The target is a heavy-metal-associated domain-containing protein from Nafulsella turpanensis.

Target sequence, whose residues carry no prefix: MEQNVKTRKFKTDINCDSCVRNVMPYLNSVSSVTSWNVDTTDKGKILTVHGTFKDEEVEQAVKDAGFIIRG

Starting antibody Fv, numbered sequentially along its heavy (H:) and light (L:) chains: VH: QVQLQESGPGLVKPSETLSLTCAVSGYSISSKRLLGWIRQPPGKGLEWIGSIYNQRITFYNPSLKSRVTISVDTSKNQFSLKLSSVTAADTAVYYCAGQGRSGKYFDNWGQGTLVTVSS VL: QSVLTQPPSVSAAPGQKVTISCSGSSSNIEKFPVSWYQQLPGTAPKLLIYDNNKRPSGIPDRFSGSKSGTSATLGITGLQTGDEADYYCGTLDDNSDYVFGGGTKLEIK

Backbone model:
Amino acid sequence: MEQNVKTRKFKTDINCDSCVRNVMPYLNSVSSVTSWNVDTTDKGKILTVHGTFKDEEVEQAVKDAGFIIRG
Amino acid sequence: QVQLQESGPGLVKPSETLSLTCAVSGYSISSKRLLGWIRQPPGKGLEWIGSIYNQRITFYNPSLKSRVTISVDTSKNQFSLKLSSVTAADTAVYYCAGQGRSGKYFDNWGQGTLVTVSS
Amino acid sequence: QSVLTQPPSVSAAPGQKVTISCSGSSSNIEKFPVSWYQQLPGTAPKLLIYDNNKRPSGIPDRFSGSKSGTSATLGITGLQTGDEADYYCGTLDDNSDYVFGGGTKLEIK
């Protein structure tokens, strides 16, 4: 059982195809993140993250990629 | 059971476009966020061709990028590969595959289909 | 373009242990999780190890993975003739491109 696993939604400004390409290596380098997804359709600025991460790890990765994130 | 099946012509003439389709069964293709194509020339190693994220956003091997298109048809539960301007160097077994954990690995592979580019 | 280097071949006797190396760089193996794939003769590759050291369901524990710095290692103990295959490492790089190693042929003698 993955009892430490959580899913969190973050508001971001990741809203385009190139934005996803730019943020992907930063999110994929966070070892406690199992998977993530962004829906880049209209009003789809929600980053969904699954894993054992602390929120700060995801927030910092998104900021390092040059995007805004609001917890 | 999840199954992926490649299909398309096994023989393509030089300078033409290689076109393959991957039919998916056992799940809706719209539920899989990342799908990819890999090839293997006879007797050689695996080469990633490209991937498609959320049916829209493509990532292509830089060495092939100018010649590659990957697309999804959710109504047919299929995704496809087109590789333009082929040469004998494009002769390979072509695999379609699903990707797990936001692209970190390929977990479900098709059987592969040999495409020969005849000179 | 990222490169992952594997030995072209390794060999060992049944029942023995073998390791297969995968050398990369700070732009790939050091940052991103490594996976290993087994390709039996005439078949499609199969995921053998993911997230550096985890096994999918159905993969016996005599297959193991590890990573240190810019290198990854696949270990196989209790070798069986059915383990004769090509083995590939794979990972992401800084550009979100996927990269495979060149492959290692394991021969059981």
């Amino acid at each position: 059982m993955e009892q430490n696993v959580k899913t969190r939604k973050f508001k971001t400004d990741i809203n385009c195809d190139s934005c996803v390409r730019n943020v992907m290596p930063y999110l994929n380098s966070v070892s406690s993140v199992t998977s993530w997804n962004v829906d880049t359709t209209d009003k789809g600025k929600i980053l969904t993250v699954h894993g054992t991460f602390k929120d700060e790890e995801v927030e910092q990765a998104v900021k390092d990629a040059g995007f805004i994130i609001r917890g | 059971q999840v199954q992926l099946q490649e299909s398309g012509p096994g023989l393509v003439k030089p300078s033409e476009t290689l076109s393959l389709t991957c039919a998916v069964s056992g799940y809706s293709i719209s539920s899989k966020r990342l799908l990819g194509w890999i090839r293997q020339p006879p007797g050689k190693g695996l080469e990633w061709i490209g991937s498609i994220y959320n049916q829209r956003i493509t990532f292509y091997n830089p060495s092939l990028k100018s010649r590659v298109t990957i697309s999804v048809d959710t109504s047919k539960n299929q995704f496809s590969l087109k590789l333009s301007s082929v040469t004998a160097a494009d002769t390979a077994v072509y695999y379609c595959a699903g990707q797990g954990r936001s692209g970190k690995y390929f977990d479900n592979w098709g059987q592969g289909t040999l495409v020969t580019v005849s000179s | 373009q990222s490169v992952l280097t594997q030995p072209p071949s390794v060999s060992a006797a049944p029942g023995q242990k073998v390791t297969i190396s995968c050398s990369g760089s700070s732009s790939n193996i050091e940052k991103f999780p490594v996976s290993w794939y087994q390709q039996l003769p005439g078949t499609a590759p199969k995921l053998l190890i993911y997230d550096n050291n985890k096994r999918p369901s159905g993969i016996p524990d005599r297959f193991s993975g590890s990573k240190s710095g810019t290198s990854a290692t696949l270990g196989i103990t209790g070798l069986q003739t059915g383990d004769e295959a090509d083995y590939y490492c794979g990972t992401l790089d800084d550009n979100s491109d996927y990269v495979f190693g060149g492959g290692t042929k394991l021969e059981i003698k």

Every structure and change in binding described here is a model's prediction, not a measurement.

What happens with H:Asn54Asp, H:Ile57Gln, L:Phe32Met and L:Pro33Thr? H:Asn54 hydrogen-bonds to the target's Asn37 and Val38 backbone, and H:Ile57 rests on helical Asp17, Val20 and Arg21. L:Phe32 covers Pro25, Asn28 and Ser29, while L:Pro33 grazes Asn28.

Prediction: Affinity falls in the model, so the start remains the working design. H:Asp54 bonds to Thr40 instead, H:Gln57 gains backbone bonds to Cys16 and Val20 but leaves Arg21, and L:Met32 leaves Ser29. The new polar contacts may not repay the lost packing.

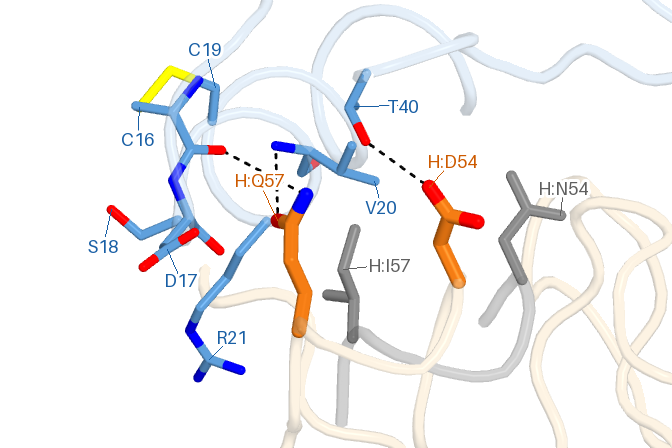
H:Ile57Gln and H:Asn54Asp near Asp17, Val20, Arg21 and Thr40, with old side chains gray, new ones orange and target residues blue. Each close-up shows one of several predicted models, with close polar atoms joined by dashes; the text counts only contacts that most of the models share.

How about H:Tyr53Glu with H:Ser102Gln? The tyrosine, in CDR-H2, lies on Val20 and bonds to Asn37 and the Val38 backbone. The serine, in CDR-H3, sits against Trp36, bonds to its backbone, and uses its own backbone to reach Asn28.

Prediction: The modelled interface deteriorates sharply, and no reliable pose emerges. A charge beside nonpolar Val20 is a plausible cost, as is crowding near Trp36.

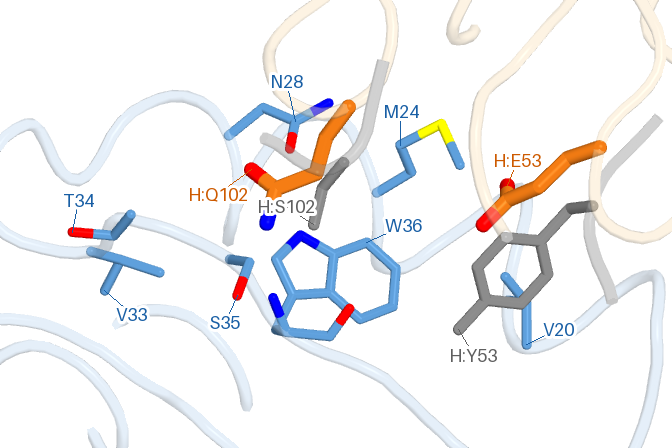
H:Ser102Gln and H:Tyr53Glu with Val20, Met24, Asn28 and Trp36.

Can the same serine take H:Ser102Pro, while L:Pro33Gly replaces the proline skimming Asn28?

Prediction: The variant is expected to be a weaker binder, and its placement is uncertain. Proline lacks both a hydroxyl and a backbone NH, and glycine may loosen CDR-L1.

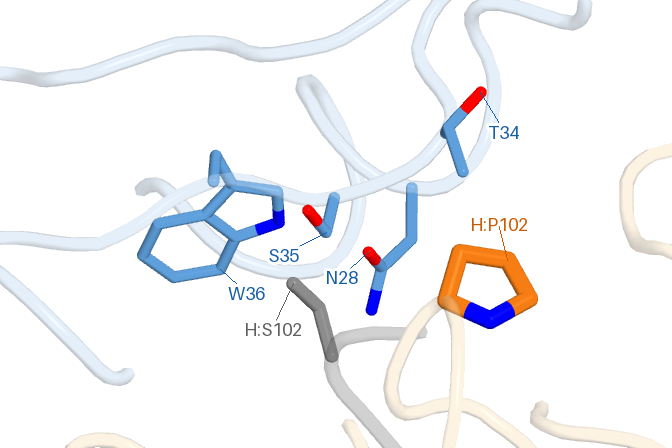
H:Ser102Pro by Asn28 and Trp36, overlaid on the working design's pose.

What follows from H:Ile57Ser, H:Phe59Leu, L:Pro33Asn and L:Leu92Val? H:Ile57 and H:Phe59 together cover the helix at Asp17, Val20, Arg21 and Met24. L:Leu92 presses on Asn28, which L:Pro33 only brushes.

Prediction: A large drop in predicted affinity, with no dependable pose. Three of these swaps shrink a packing side chain, probably leaving the helix poorly covered.

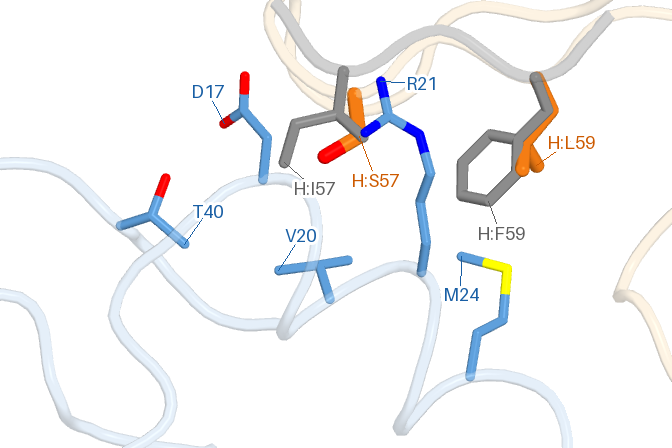
H:Ile57Ser and H:Phe59Leu by Val20, Arg21 and Met24, overlaid on the working design's pose.

Suppose only the light-chain residues beside Asn28 change, through L:Pro33Gly and L:Leu92Lys?

Prediction: By the model, this pair is far less likely to bind, and it finds no settled position. Lysine may bring an unpartnered charge into the interface, though the glycine, shared with round 3, is also suspect.

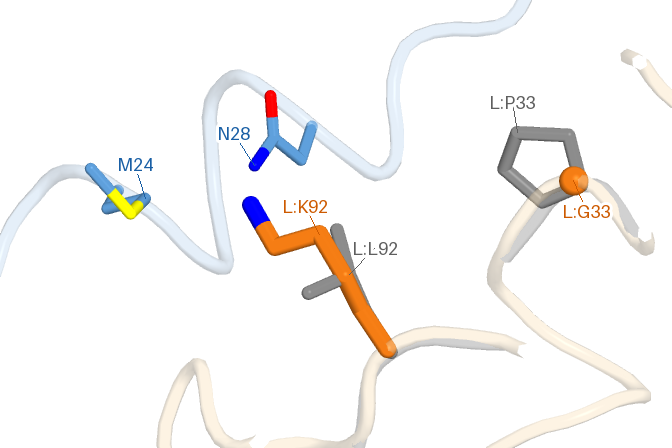
L:Leu92Lys and L:Pro33Gly near Met24 and Asn28, overlaid on the working design's pose.

What if CDR-H3 trades charges for hydrocarbon, with H:Arg101Leu and H:Lys104Leu? The arginine leans on Thr34 in a target strand. The lysine lies along Asn28 and bonds to the Val33 backbone.

Prediction: The pair is predicted to be severely damaging and cannot be placed with confidence. Lysine's amino group suits an exposed backbone carbonyl, and leucine offers no substitute, so position 104 is the likelier cause.

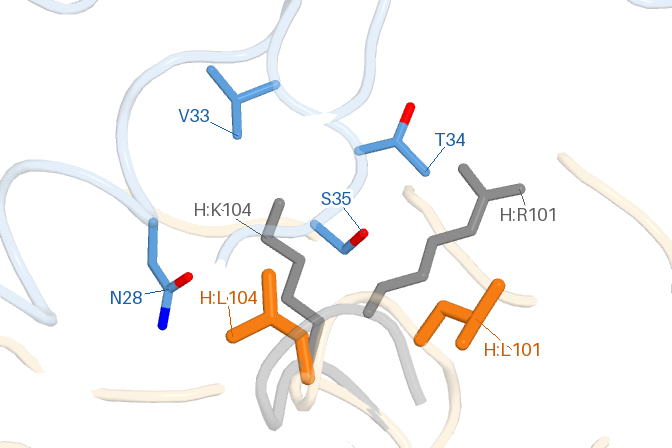
H:Lys104Leu and H:Arg101Leu by Asn28, Val33 and Thr34, overlaid on the working design's pose.

How do H:Tyr53Phe, H:Arg56Gly, H:Ser102Thr and L:Leu92Tyr fare? H:Arg56 forms a salt bridge with Asp17. The others touch Val20, Asn37 and Val38 (H:Tyr53), Asn28 and Trp36 (H:Ser102), and Asn28 (L:Leu92).

Prediction: Modelled affinity falls steeply, leaving the pose in doubt. Glycine cannot make the salt bridge, and the extra bulk at H:102 and L:92 may crowd Asn28.

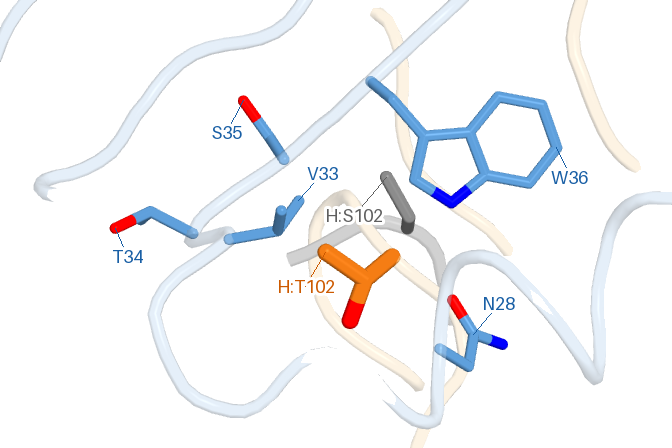
H:Ser102Thr with Asn28, Thr34, Ser35 and Trp36.

What do H:Asn54His, H:Ile57Leu, H:Phe59Trp and L:Ser96Leu do? H:Asn54 bonds to the strand at Asn37 and Val38. The others line the helix, H:Ile57 from Asp17 to Arg21, H:Phe59 on Arg21 and Met24, and L:Ser96 on Met24.

Prediction: Expect a much weaker binder, without a trustworthy pose. Enlarging both neighbours of Met24 may overfill that space, so added hydrophobic surface need not mean better packing.

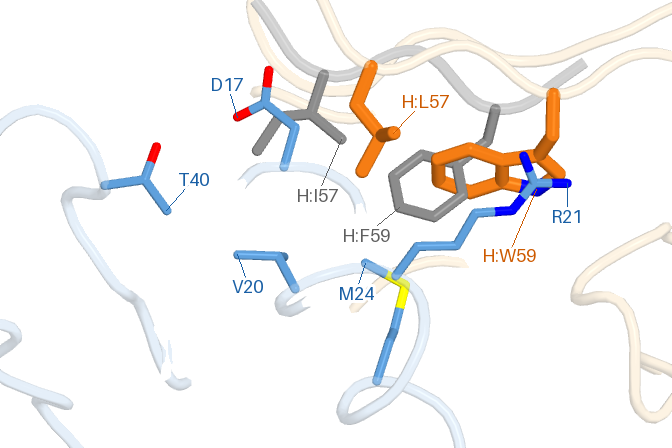
H:Ile57Leu and H:Phe59Trp with Asp17, Val20, Arg21 and Met24.

Where do H:Tyr53Leu, H:Phe59His, H:Arg101Thr and L:Asp94Tyr lead? The heavy-chain rings rest on Val20 and on Arg21 and Met24, respectively. H:Arg101 meets Thr34, and L:Asp94 hardly reaches Pro25.

Prediction: The modelled interface deteriorates badly and no clear arrangement appears. Leucine and histidine probably cover the helix's nonpolar surface less well than the larger rings.

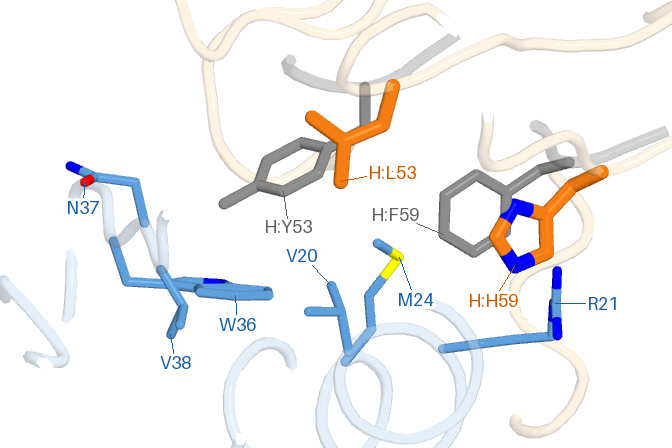
H:Tyr53Leu and H:Phe59His with Val20, Arg21, Met24 and Val38.

What comes of H:Arg56Asp, H:Phe59Tyr, H:Arg101Phe and L:Phe32Tyr? The arginines meet Asp17 and Thr34, respectively, while H:Phe59 covers Arg21 and Met24, and L:Phe32 covers Pro25, Asn28 and Ser29.

Prediction: Binding becomes far less likely by the model, which settles on no pose. Aspartate facing Asp17 would turn attraction into repulsion, but the other swaps may contribute.

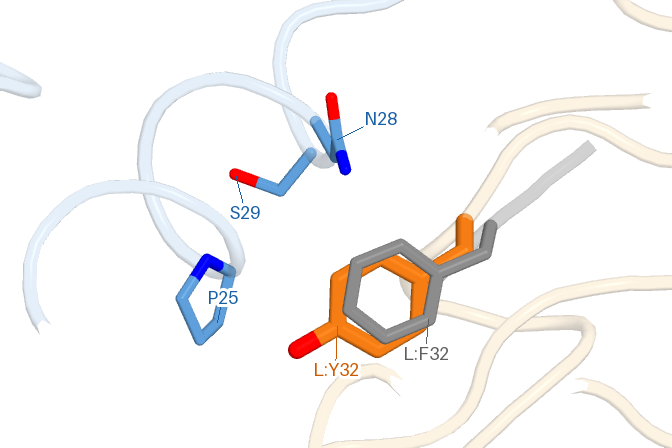
L:Phe32Tyr with Pro25, Asn28 and Ser29.

And H:Arg33Ser, H:Arg56Lys, H:Arg101Leu and L:Lys31Gln? H:Arg33 has no lasting target contact, H:Arg56 pairs with Asp17, H:Arg101 touches Thr34, and L:Lys31 grazes Ser29.

Prediction: Modelled affinity falls. Yet H:Lys56 keeps the salt bridge, H:Leu101 settles on Ser35, and H:Tyr53 gains Met24. H:Ser102 loses its bond to Trp36, but the contacts give no clear explanation.

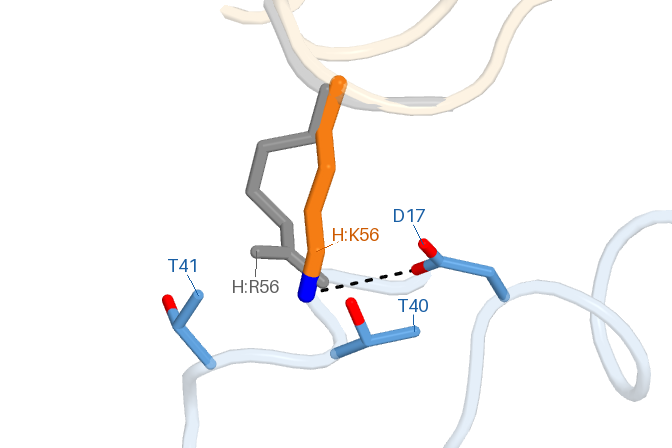
H:Arg56Lys with Asp17, Thr40 and Thr41.

What is the effect of H:Arg33Ser, H:Ser102Leu, H:Lys104Gln and L:Pro33Thr? Both residues numbered 33 touch little or nothing. H:Ser102 and H:Lys104 both contact Asn28, and bond to the backbone of Trp36 and Val33, respectively.

Prediction: The set is predicted to be damaging, with an unresolved pose. Leucine may be too large at position 102, and glutamine lacks lysine's reach and charge.

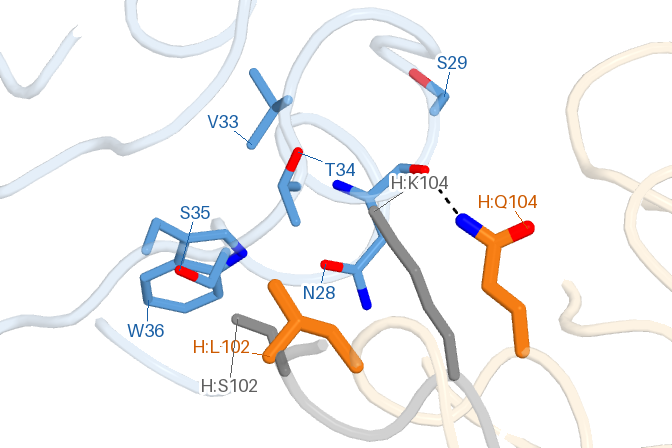
H:Ser102Leu and H:Lys104Gln with Asn28, Val33 and Trp36.

Consider H:Ser102Ala and L:Leu92Gln. Both old residues touch Asn28, and the serine also meets Trp36, so what changes?

Prediction: The pair is tolerated, with modelled affinity about level, and the working design stays. H:Ala102 loses Trp36 but keeps the backbone bond to Asn28, while L:Gln92 both packs against Asn28 and bonds to it. Small size may matter more than the hydroxyl at H:102, although one swap could be offsetting the other.

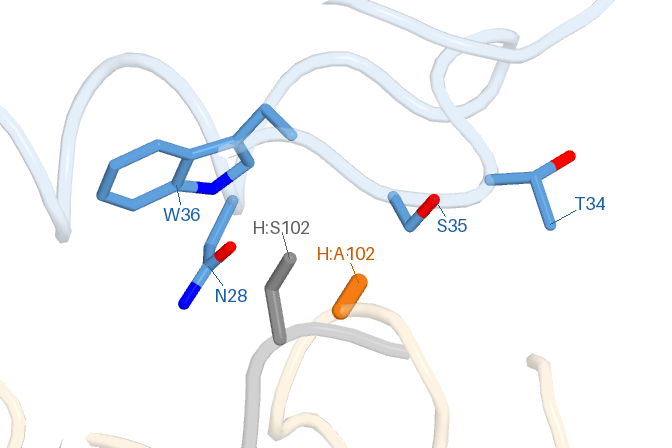
H:Ser102Ala with Asn28, Thr34, Ser35 and Trp36.

How does the interface respond to H:Arg56Asn, H:Arg101His, H:Lys104Gln and L:Phe32His? In order, the old residues engage Asp17, Thr34, Asn28 with Val33, and the patch around Pro25.

Prediction: Affinity is expected to fall heavily, and no pose is credible. Losing the charges facing Asp17 and the Val33 backbone could account for it, as could the more polar ring over Pro25.

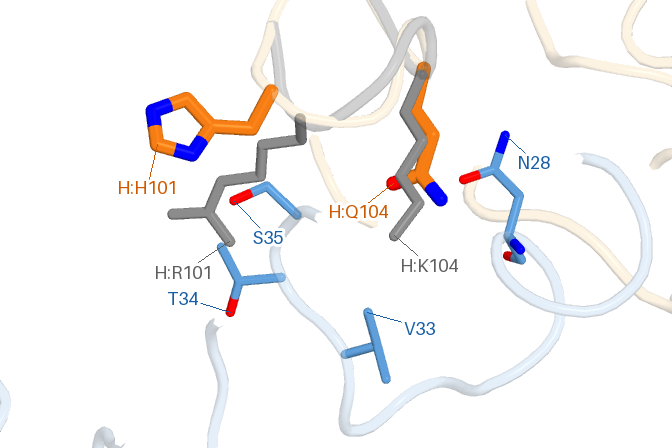
H:Lys104Gln and H:Arg101His by Asn28, Val33 and Thr34, overlaid on the working design's pose.

What of H:Tyr53Pro with H:Phe59Gln? The tyrosine spans Val20, Asn37 and Val38, and the phenylalanine lies over Arg21 and Met24.

Prediction: A far weaker binder is expected, with no firm placement. Both aromatic contacts with the helix are removed, and proline may also distort CDR-H2.

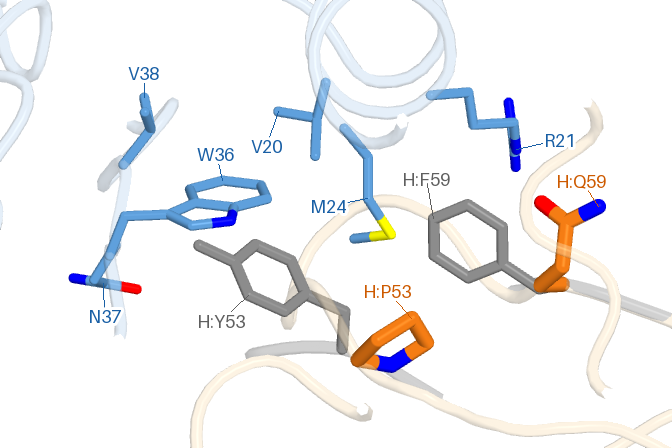
H:Tyr53Pro and H:Phe59Gln by Val20, Arg21 and Met24, overlaid on the working design's pose.

Now take H:Thr58Asp, L:Lys31Leu, L:Pro33Asn and L:Ser96Val. H:Thr58 bonds to Arg21 through its backbone, L:Ser96 touches Met24, and L:Lys31 and L:Pro33 skim Ser29 and Asn28. Which way does this go?

Prediction: The modelled interface worsens greatly and loses any definite pose. Aspartate might seem to suit Arg21, but the existing bond uses the backbone and so may depend more on loop shape. The cause cannot be isolated.

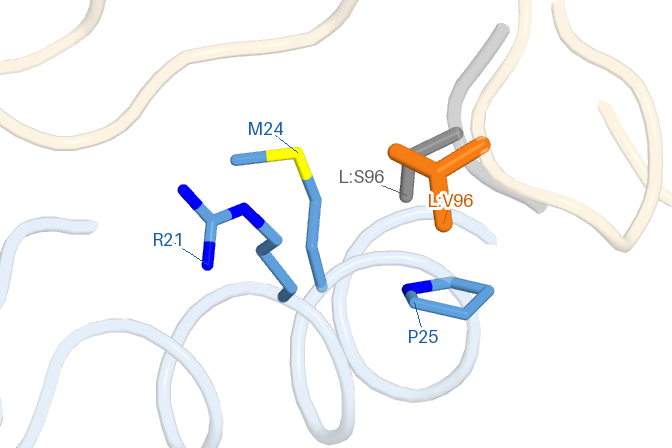
L:Ser96Val by Arg21, Met24 and Pro25, overlaid on the working design's pose.

What happens with H:Asn54Gln, H:Gly100Thr, H:Arg101Leu and L:Lys31Arg? H:Asn54 bonds to Asn37 and Val38, H:Gly100 has no steady contact, H:Arg101 leans on Thr34, and L:Lys31 brushes Ser29.

Prediction: Modelled affinity rises, and all four swaps enter the working design. H:Gln54 keeps the Val38 backbone bond, H:Leu101 rests on Ser35, and L:Arg31 lightly reaches Pro25, Tyr26 and Ser29. H:Tyr53 gains Met24 but loses its strand bonds, and H:Ser102 loses its Trp36 bond, so those bonds look dispensable. H:Thr100 makes no steady contact but might stiffen the loop. Since H:Leu101 also appears in rounds 6 and 11, its effect may depend on its companions.

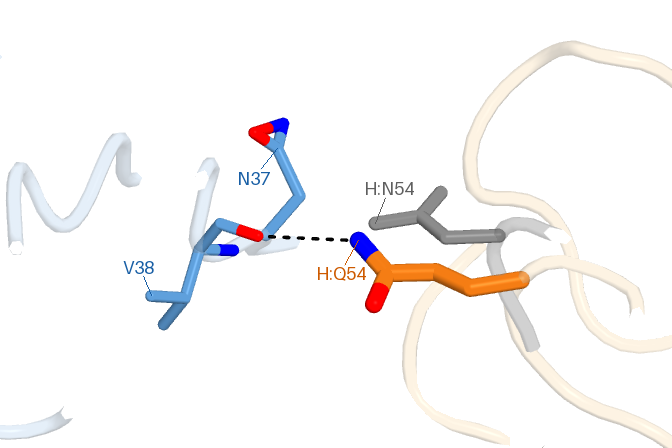
H:Asn54Gln with Asn37 and Val38.

On this new background, what do H:Lys32Phe and H:Arg33Gln do in CDR-H1? The lysine lies against Asn37, and the arginine has no regular partner.

Prediction: The modelled interface improves, and both swaps are kept. H:Phe32 has no steady target contact, while H:Gln33 packs against Ser35. H:Gln54 moves its backbone bond from Val38 to Trp36, H:Lys104 adds one to Asn28, and L:Arg31 closes on Pro25, although H:Tyr53 leaves Val20 and H:Ile57 leaves Asp17. The gain may come from a shift in how the whole antibody sits.

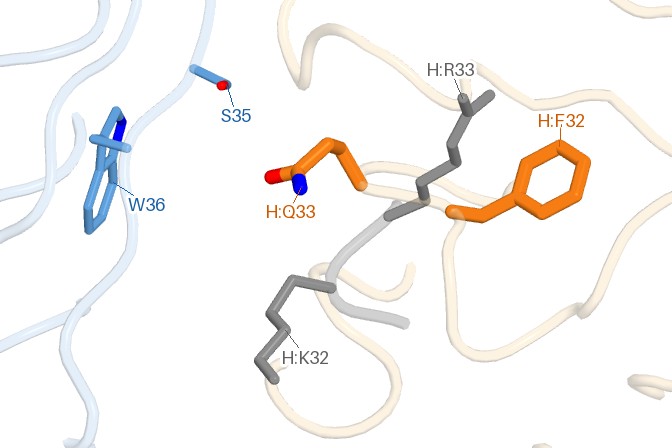
H:Lys32Phe and H:Arg33Gln by Ser35 and Trp36, with the old binder overlaid on the new pose.

The best design carries the six swaps of rounds 17 and 18. It is expected to be a much stronger binder than the start, though its predicted interface is only moderately confident.

Final sequence: VH: QVQLQESGPGLVKPSETLSLTCAVSGYSISSFQLLGWIRQPPGKGLEWIGSIYQQRITFYNPSLKSRVTISVDTSKNQFSLKLSSVTAADTAVYYCAGQTLSGKYFDNWGQGTLVTVSS VL: QSVLTQPPSVSAAPGQKVTISCSGSSSNIERFPVSWYQQLPGTAPKLLIYDNNKRPSGIPDRFSGSKSGTSATLGITGLQTGDEADYYCGTLDDNSDYVFGGGTKLEIK

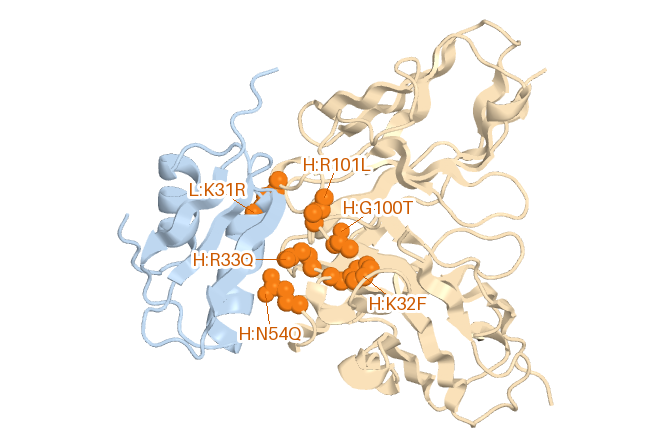
The final complex, target pale blue and binder pale orange, with side chains that differ from the start as orange spheres.

So what does this target want? Along its helix, the predictions favor nonpolar cover: H:Ile57 on Val20 and Arg21, aromatic H:Tyr53 and H:Phe59 on Met24, and L:Phe32 over Pro25, Asn28 and Ser29. They favor positive side chains at H:Arg56, opposite Asp17, and at H:Lys104, which reaches the backbone of Asn28, Val30 and Val33. The strand is met by glutamines, H:Gln33 against Ser35 and H:Gln54 bonding to the Trp36 backbone, while L:Arg31 lies on Pro25 and Ser29. Positions H:102 and L:96 appear to need small residues, and L:92 accepts leucine or, apparently, glutamine beside Asn28.

The predictions argue against removing those charges, shrinking or enlarging the helix-facing side chains, crowding H:102, or replacing L:Pro33. Because every round combines swaps, these preferences are inferences from groups of changes.